Redesigning a minibinder for deoxyribose-phosphate aldolase

The target is deoxyribose-phosphate aldolase from a Clostridiales bacterium.

Target sequence: MTIQDILARCDHTLLRVDAAGAEIRSLCDQAINYGCASVCIPPCHVAGAKRYVGDRMKICTVAGFPNGYNTSGIKAAEAADAIANGADEVDMVINIAMVKDGVWGDVAADIAAVRKATAGYLLKVIIECCLLEEEEKRRLCRIR

Starting binder: METLMEKFIKFLEENLDEIKKLLKKEKSAVIIVDEEGKVYYEYKEKEDDGLEIVAVSRKKYSSSQVIKLR

Predicted complex (target, then binder):
């Protein structure tokens, strides 16, 4: 496994709330130059970034980011819209409050709603490691 | 000034054998490098249908430019 093989597994990420289009294009240029797996960018930049990179780089974006307490229908709509705008991958944030309430069926339903909206595409589920106990993190890794 | 990608490559070069062992042994490892060059080790689960579970800090992920090794 070479450095190049490792770089090909990297998501080059810029999710700062004030990231301008020029910064997104610079991120894309770096990702293409180094052979990254994707760029991960705010939803509002997806269409512009897709036009800029074409097939040279995969586009990842977010749904329910960063707080995760958006309703499941809204997260699913965000994810579907991102794919329609050219995203290849979606990162969603779980509902942390549902985890704290121990309503694991609802946590699973939230993920399932977004999974359905992203069928055929890579979906990453972001769990907030600094707000969760180890047992909660383990339970989330087993949730289906 | 050194870019985030240049810092990340230096980190990989200095730790290549350890990273290779981690990636070979740990199918669920995620490595995050921030703009200051600080490294965080996280974990993920891979699923057959393109679903991955990723444990990260939203603050680090949302407040700076980062590189996530999947």
């Amino acid at each position: 496994m070479t450095i190049q093989d490792i770089l090909a597994r990297c998501d080059h990420t810029l999710l700062r709330v004030d990231a301008a289009g020029a910064e997104i294009r610079s991120l894309c240029d770096q990702a293409i130059n180094y052979g990254c797996a994707s760029v991960c960018i705010p939803p509002c930049h997806v269409a512009g970034a897709k036009r800029y990179v074409g097939d040279r780089m995969k586009i990842c974006t977010v749904a329910g980011f960063p707080n995760g307490y958006n309703t499941s229908g809204i997260k699913a709509a965000e994810a579907a819209d991102a794919i329609a705008n050219g995203a290849d991958e979606v990162d969603m944030v779980i509902n942390i409050a549902m985890v704290k309430d121990g309503v694991w069926g609802d946590v699973a339903a939230d993920i399932a709603a977004v999974r359905k909206a992203t069928a055929g595409y890579l979906l990453k589920v972001i769990i907030e490691c600094c707000l969760l106990e180890e047992e909660e993190k383990r339970r989330l890794c087993r949730i289906r | 000034m050194e870019t985030l990608m240049e810092k990340f490559i230096k980190f990989l070069e200095e730790n290549l054998d350890e990273i290779k062992k981690l990636l070979k042994k740990e199918k669920s490892a995620v490595i995050i490098v921030d703009e200051e060059g600080k490294v965080y080790y996280e974990y993920k689960e891979k699923e057959d249908d393109g679903l991955e579970i990723v444990a990260v800090s939203r603050k680090k992920y949302s407040s700076s430019q980062v590189i996530k090794l999947r």

All structures and binding effects here are computed predictions, not experimental findings.

The first candidate is M5F+E52Y+Q65E. In the binder, helical M5 touches the target's H12 and Y34, strand residue E52 lies against its L122 and K124, and loop residue Q65 meets its L14 and L27. Is this variant predicted to bind worse than the start? Yes, worse. No reliable bound arrangement emerges, so there are no contacts to explain why, and the start remains the incumbent.

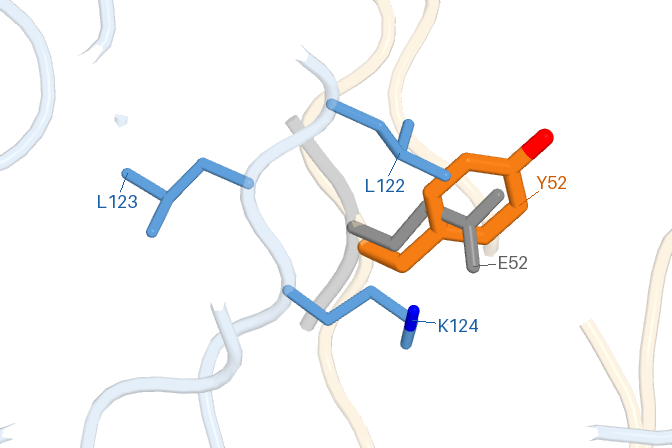
E52Y near the target's L122, L123 and K124, with the old side chain gray, the new one orange and target residues blue. Here and below, any dashes link polar atoms that lie close in one sampled model; the description keeps to bonds found in a majority of the models.

Next is M5F+D49E+E52Y, where the loop backbone of D49 hydrogen-bonds to the target's R115. Does the model have this binder sticking better? No, binding stays roughly where it was, and the incumbent stands. F5 adds the target's L7, Q30 and C36, Y52 keeps the old contacts, and E49 loses the hydrogen bond. With the other substitutions tolerated here, Q65E is the likeliest cause of the earlier drop.

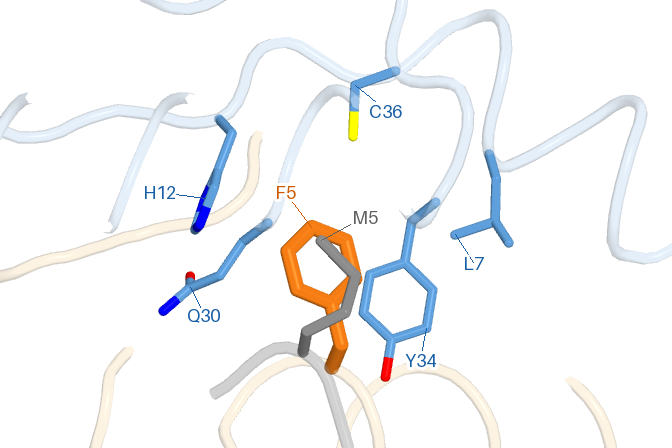
M5F among the target's L7, H12, Q30, Y34 and C36.

In E42K+R58Y+K68Y, E42 only grazes the target's C129, while helical R58 and strand residue K68 form salt bridges to its E128 and D11. What is the expected affinity change? None to speak of, so nothing is kept. Both bridges go, but K42 reaches C129 and Y58 spreads onto the target's V93 and I96. Either the bridges matter little or the new packing compensates.

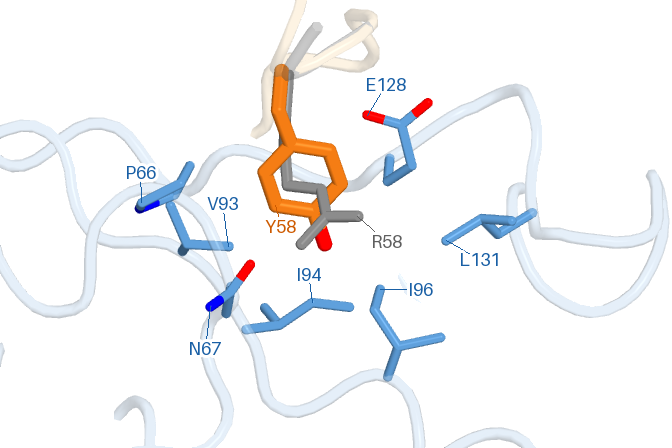
R58Y near the target's P66, V93, I96 and E128.

Y61M+K68V replaces that lysine again, along with a helical tyrosine that touches the target's T13, L15, F65 and I126 and hydrogen-bonds to its D91. Can we order it without worrying about losing binding? By the prediction, yes: binding should improve, and this becomes the incumbent. M61 retains only L15 and F65, and V68 keeps just its backbone pairing with D11. Valine suits strands and removes a positive charge beside the target's K124, which may help, though neither substitution is tested alone.

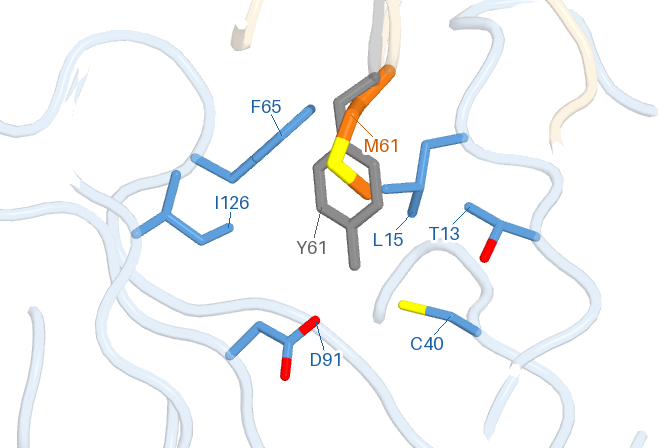
Y61M near the target's T13, L15, F65, D91 and I126.

V54L alters a strand residue that rests on the target's K124 and pairs with the backbone of its V125 and I127. What happens to predicted binding? It improves, and V54L is carried forward. Leucine keeps those contacts, and the binder's M61 now reaches the target's I126. The larger side chain probably tightens the local packing.

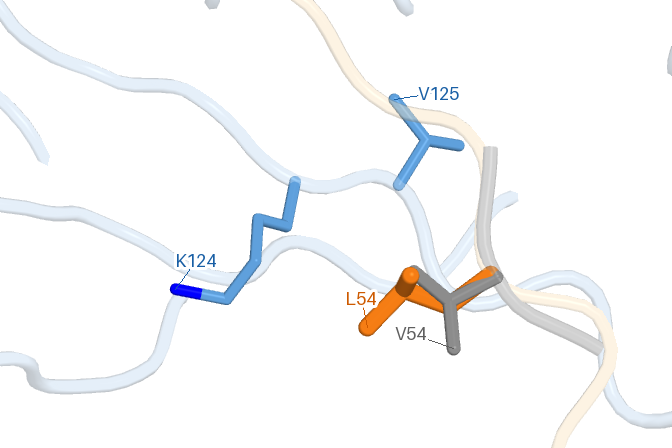
V54L beside the target's K124 and V125.

K44I changes a strand residue with no lasting target contact. Is it predicted to bind worse than the incumbent? No, they're comparable, and lysine stays. I44 reaches the target's C141, but the binder's D49 and V56 lose backbone hydrogen bonds, so gains and losses may cancel.

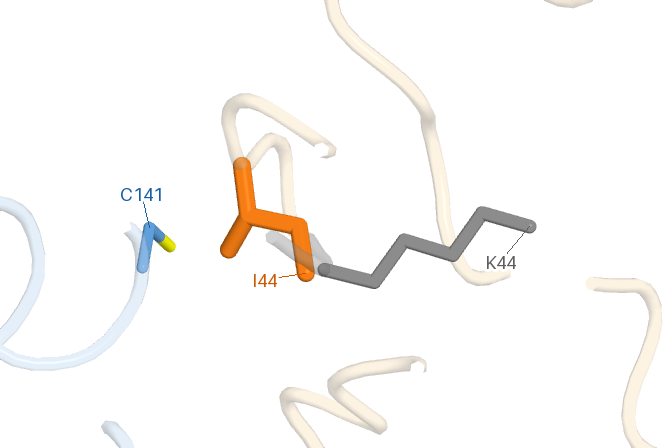
K44I by the target's C141, with the old binder overlaid on the new pose.

Then comes E52G+V66T+R70K. E52 lies against the target's L122 and K124, strand residue V66 against its T13, and terminal R70 forms salt bridges to its D11 and E89. Does this make the binder stick better? No, predicted binding gets worse, and the set is dropped. G52 and T66 keep only backbone pairing, and K70 loses E89. Glycine's flexibility in a strand and lysine's shorter reach are both plausible costs.

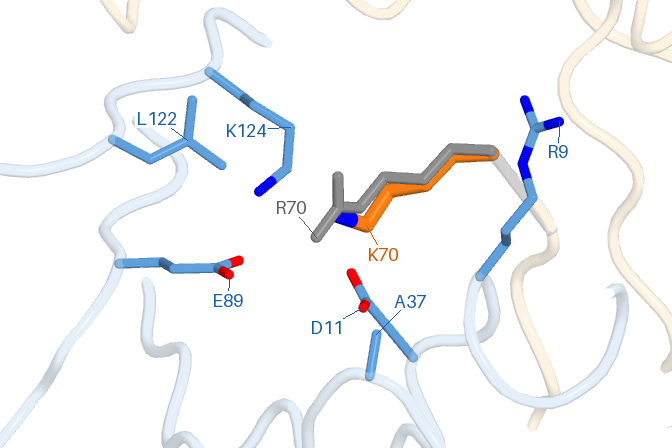
R70K near the target's R9, D11, E89 and K124.

In E45Q+L51E+V56N+V68I, E45 touches the target's C141, L51 its L123 and V56 its I126, while V56 and V68 also make backbone bonds to it. What is the expected affinity change? A decrease, so the incumbent stays. Q45 and I68 preserve their contacts, but E51 and N56 all but let go, and neighboring backbone bonds vanish. Polar side chains probably suit this hydrophobic stretch poorly.

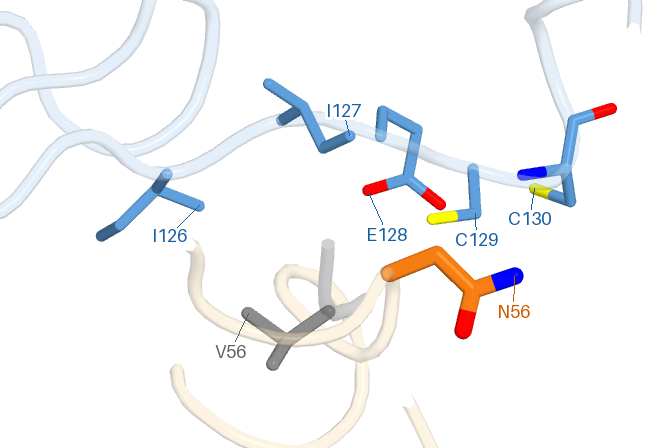
V56N beside the target's I126 through C130.

F8L+K20V+R58T replaces R58 and its bridge to the target's E128, plus two residues of the first helix: F8 touches the target's L7 and C10, and K20 its M1. Is this safe to order? In the model, yes: binding should hold steady, though the incumbent keeps its place. L8 loses C10, V20 still meets M1, and T58 hydrogen-bonds to E128. Again the bridge looks dispensable.

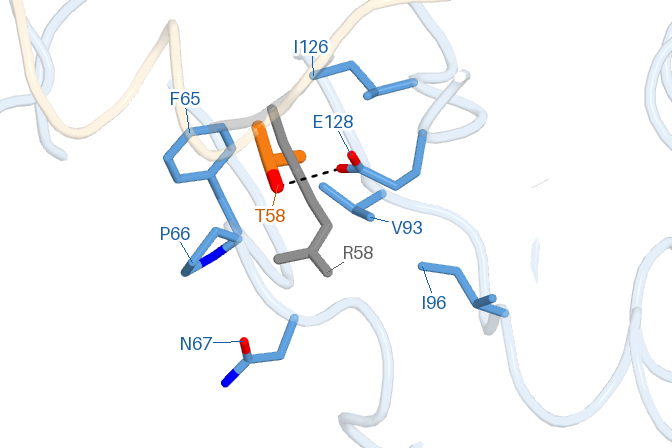
R58T near the target's F65, P66 and E128.

In L4Y+L12F+V68H, L4 skims the target's H12, L12 sits against its I3 and I6, and V68 pairs with the backbone of its D11. What happens to predicted binding? It gets much weaker, and nothing is kept. Y4 finds no steady partner, although H68 gains a hydrogen bond to D11. F12 shifts onto the target's L7 and C10 while the binder's F8 loses both, which suggests crowding.

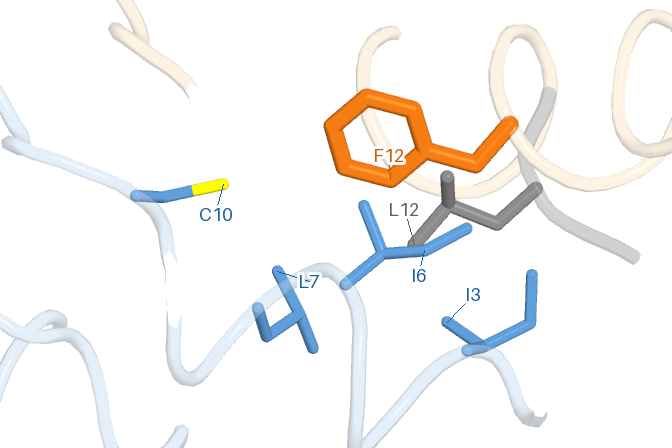
L12F among the target's I3, I6, L7 and C10.

S63E changes a helical residue that only brushes the target's R16. Is it predicted to bind worse than the incumbent? No, they're comparable, and serine stays. Glutamate hardly reaches R16 either, so the opposite charges apparently gain nothing.

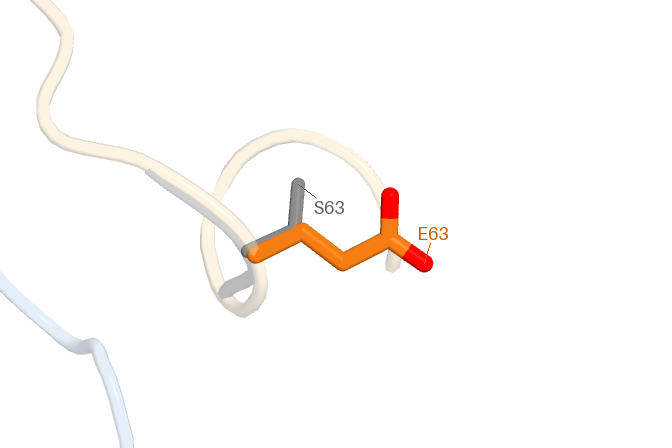
S63E, with no target residue close enough to draw.

L12I+L69I changes the leucine against the target's I3 and I6 and a strand leucine against its I6, R9 and C10. Does the binder stick better? No, predicted binding is worse, and both leucines remain. I12 keeps its partners, while I69 loses R9. Branching nearer the backbone may fit less well, and isoleucine is also less favorable in helices.

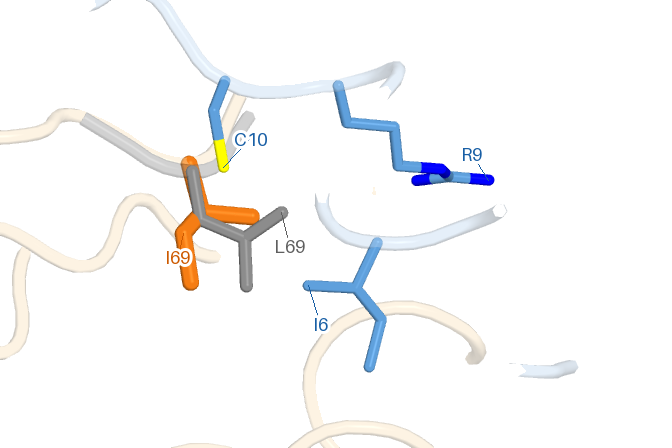
L69I beside the target's I6, R9 and C10.

L4G+I53F replaces the marginal L4 and a strand residue touching the target's I127 and C141. What is the expected affinity change? A decrease, so the pair is dropped. G4 has no steady contact, while F53 adds the target's V125 and L140. The contacts don't explain the loss, but glycine could loosen the helix or the ring could be too bulky.

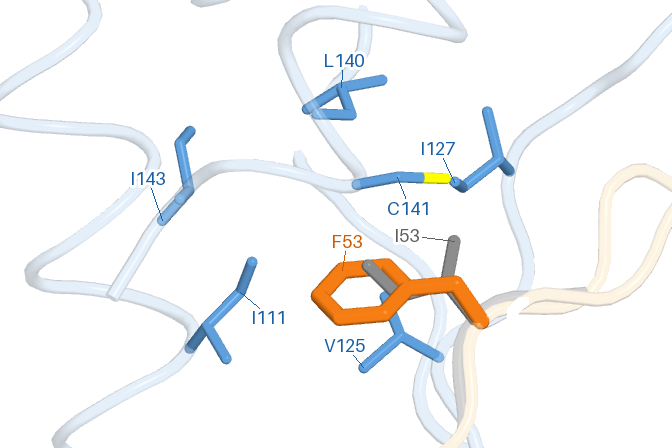
I53F among the target's V125, I127, L140 and C141.

In G50N+R58A+V66T+I67V, loop residue G50 bonds through its backbone to the target's R115 and L123, R58 bridges to its E128, V66 touches its T13, and I67 its C10 and H12. Can we order this without losing binding? The model says yes: binding should improve, and this becomes the incumbent. N50 gains the target's Y121, and the binder's D48 and L51 now engage R115. A58 loses the bridge, T66 the T13 packing and V67 the H12 contact. The rearranged loop may outweigh those losses, but no substitution is isolated.

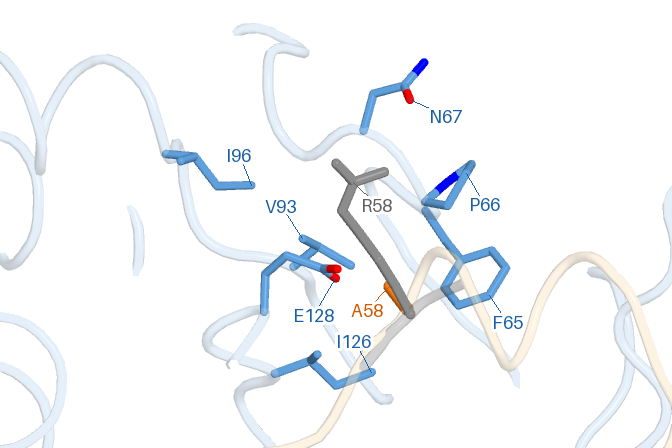
R58A near the target's F65, P66 and E128.

In K46Q+E47K+V67I, strand residue K46 has no steady partner, E47 forms a salt bridge to the target's R144, and V67 touches its C10. What happens to predicted binding? It improves, and all three are carried forward. Q46 remains free, K47 hydrogen-bonds to the backbone of the target's C141 and I143, and I67 regains its H12. Either gain could be responsible, since lysine suits exposed backbone carbonyls and isoleucine fills more space.

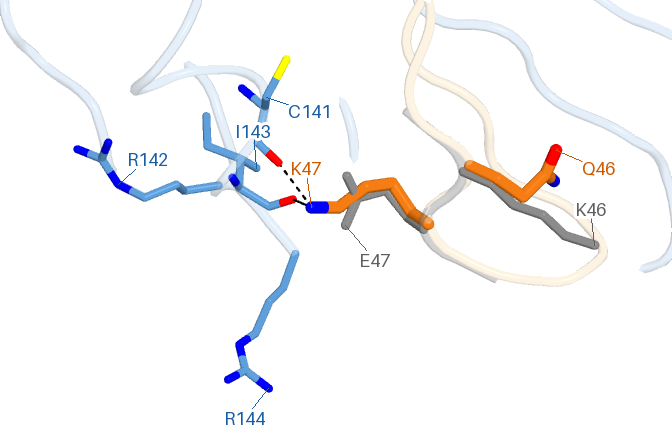
E47K and K46Q near the target's C141 through R144.

K20T+K47E+E52D+I67V reverses those changes at 47 and 67, and also replaces K20, against the target's M1, and E52, against its K124. Is it predicted to bind worse than the incumbent? Yes, worse, so it is dropped. T20 keeps M1, but E47 loses the hydrogen bonds, D52 the K124 packing and V67 the H12 contact. That fits the previous result without separating the causes.

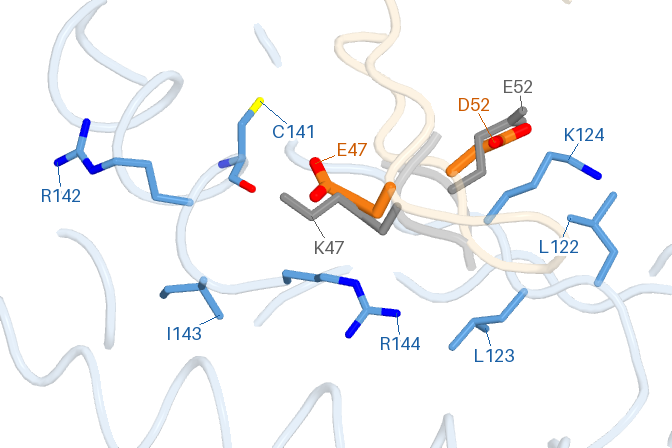
E52D and K47E near the target's L122 through K124 and C141 through R144.

The best design is therefore the incumbent, K46Q+E47K+G50N+V54L+R58A+Y61M+V66T+K68V, predicted to bind far better than the start and with a confidently modelled interface.

Final binder: METLMEKFIKFLEENLDEIKKLLKKEKSAVIIVDEEGKVYYEYKEQKDDNLEILAVSAKKMSSSQTIVLR

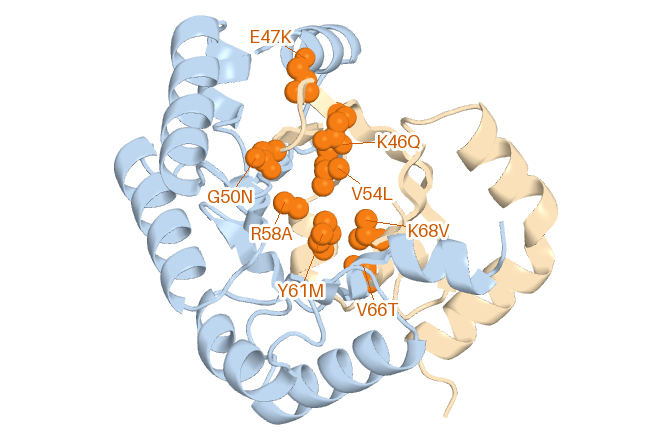
The final complex, with the target pale blue, the binder pale orange and the changed side chains as orange spheres.

For this target, the predictions favor a binder that pairs backbone to backbone along two stretches: binder residues 50 to 56 with the target's L123 to C129, and 66 to 70 with its R9 to T13. The first stretch favors hydrophobic L51, I53, L54 and V56, with V54L the only gain traced to a single substitution. Binder position 52 seems to need enough length to reach the target's K124. The second stretch favors I67, V68 and L69, ending in an arginine that reaches the target's D11 and E89.

The binder's first helix covers the target's I3, I6, L7 and C10 with F8 and L12. Lysine at binder position 47, asparagine at 50 and methionine at 61 belong to improved combinations, while 58 accepts large and small side chains alike.

On evidence from combined substitutions, the predictions argue against polar residues at binder positions 51 and 56, glycine or aspartate at 52, glutamate at 65, and replacing L12. Extra contacts alone are a poor guide: aromatic rings at 12 and 53 touch more of the target, yet both appear in candidates predicted to bind worse.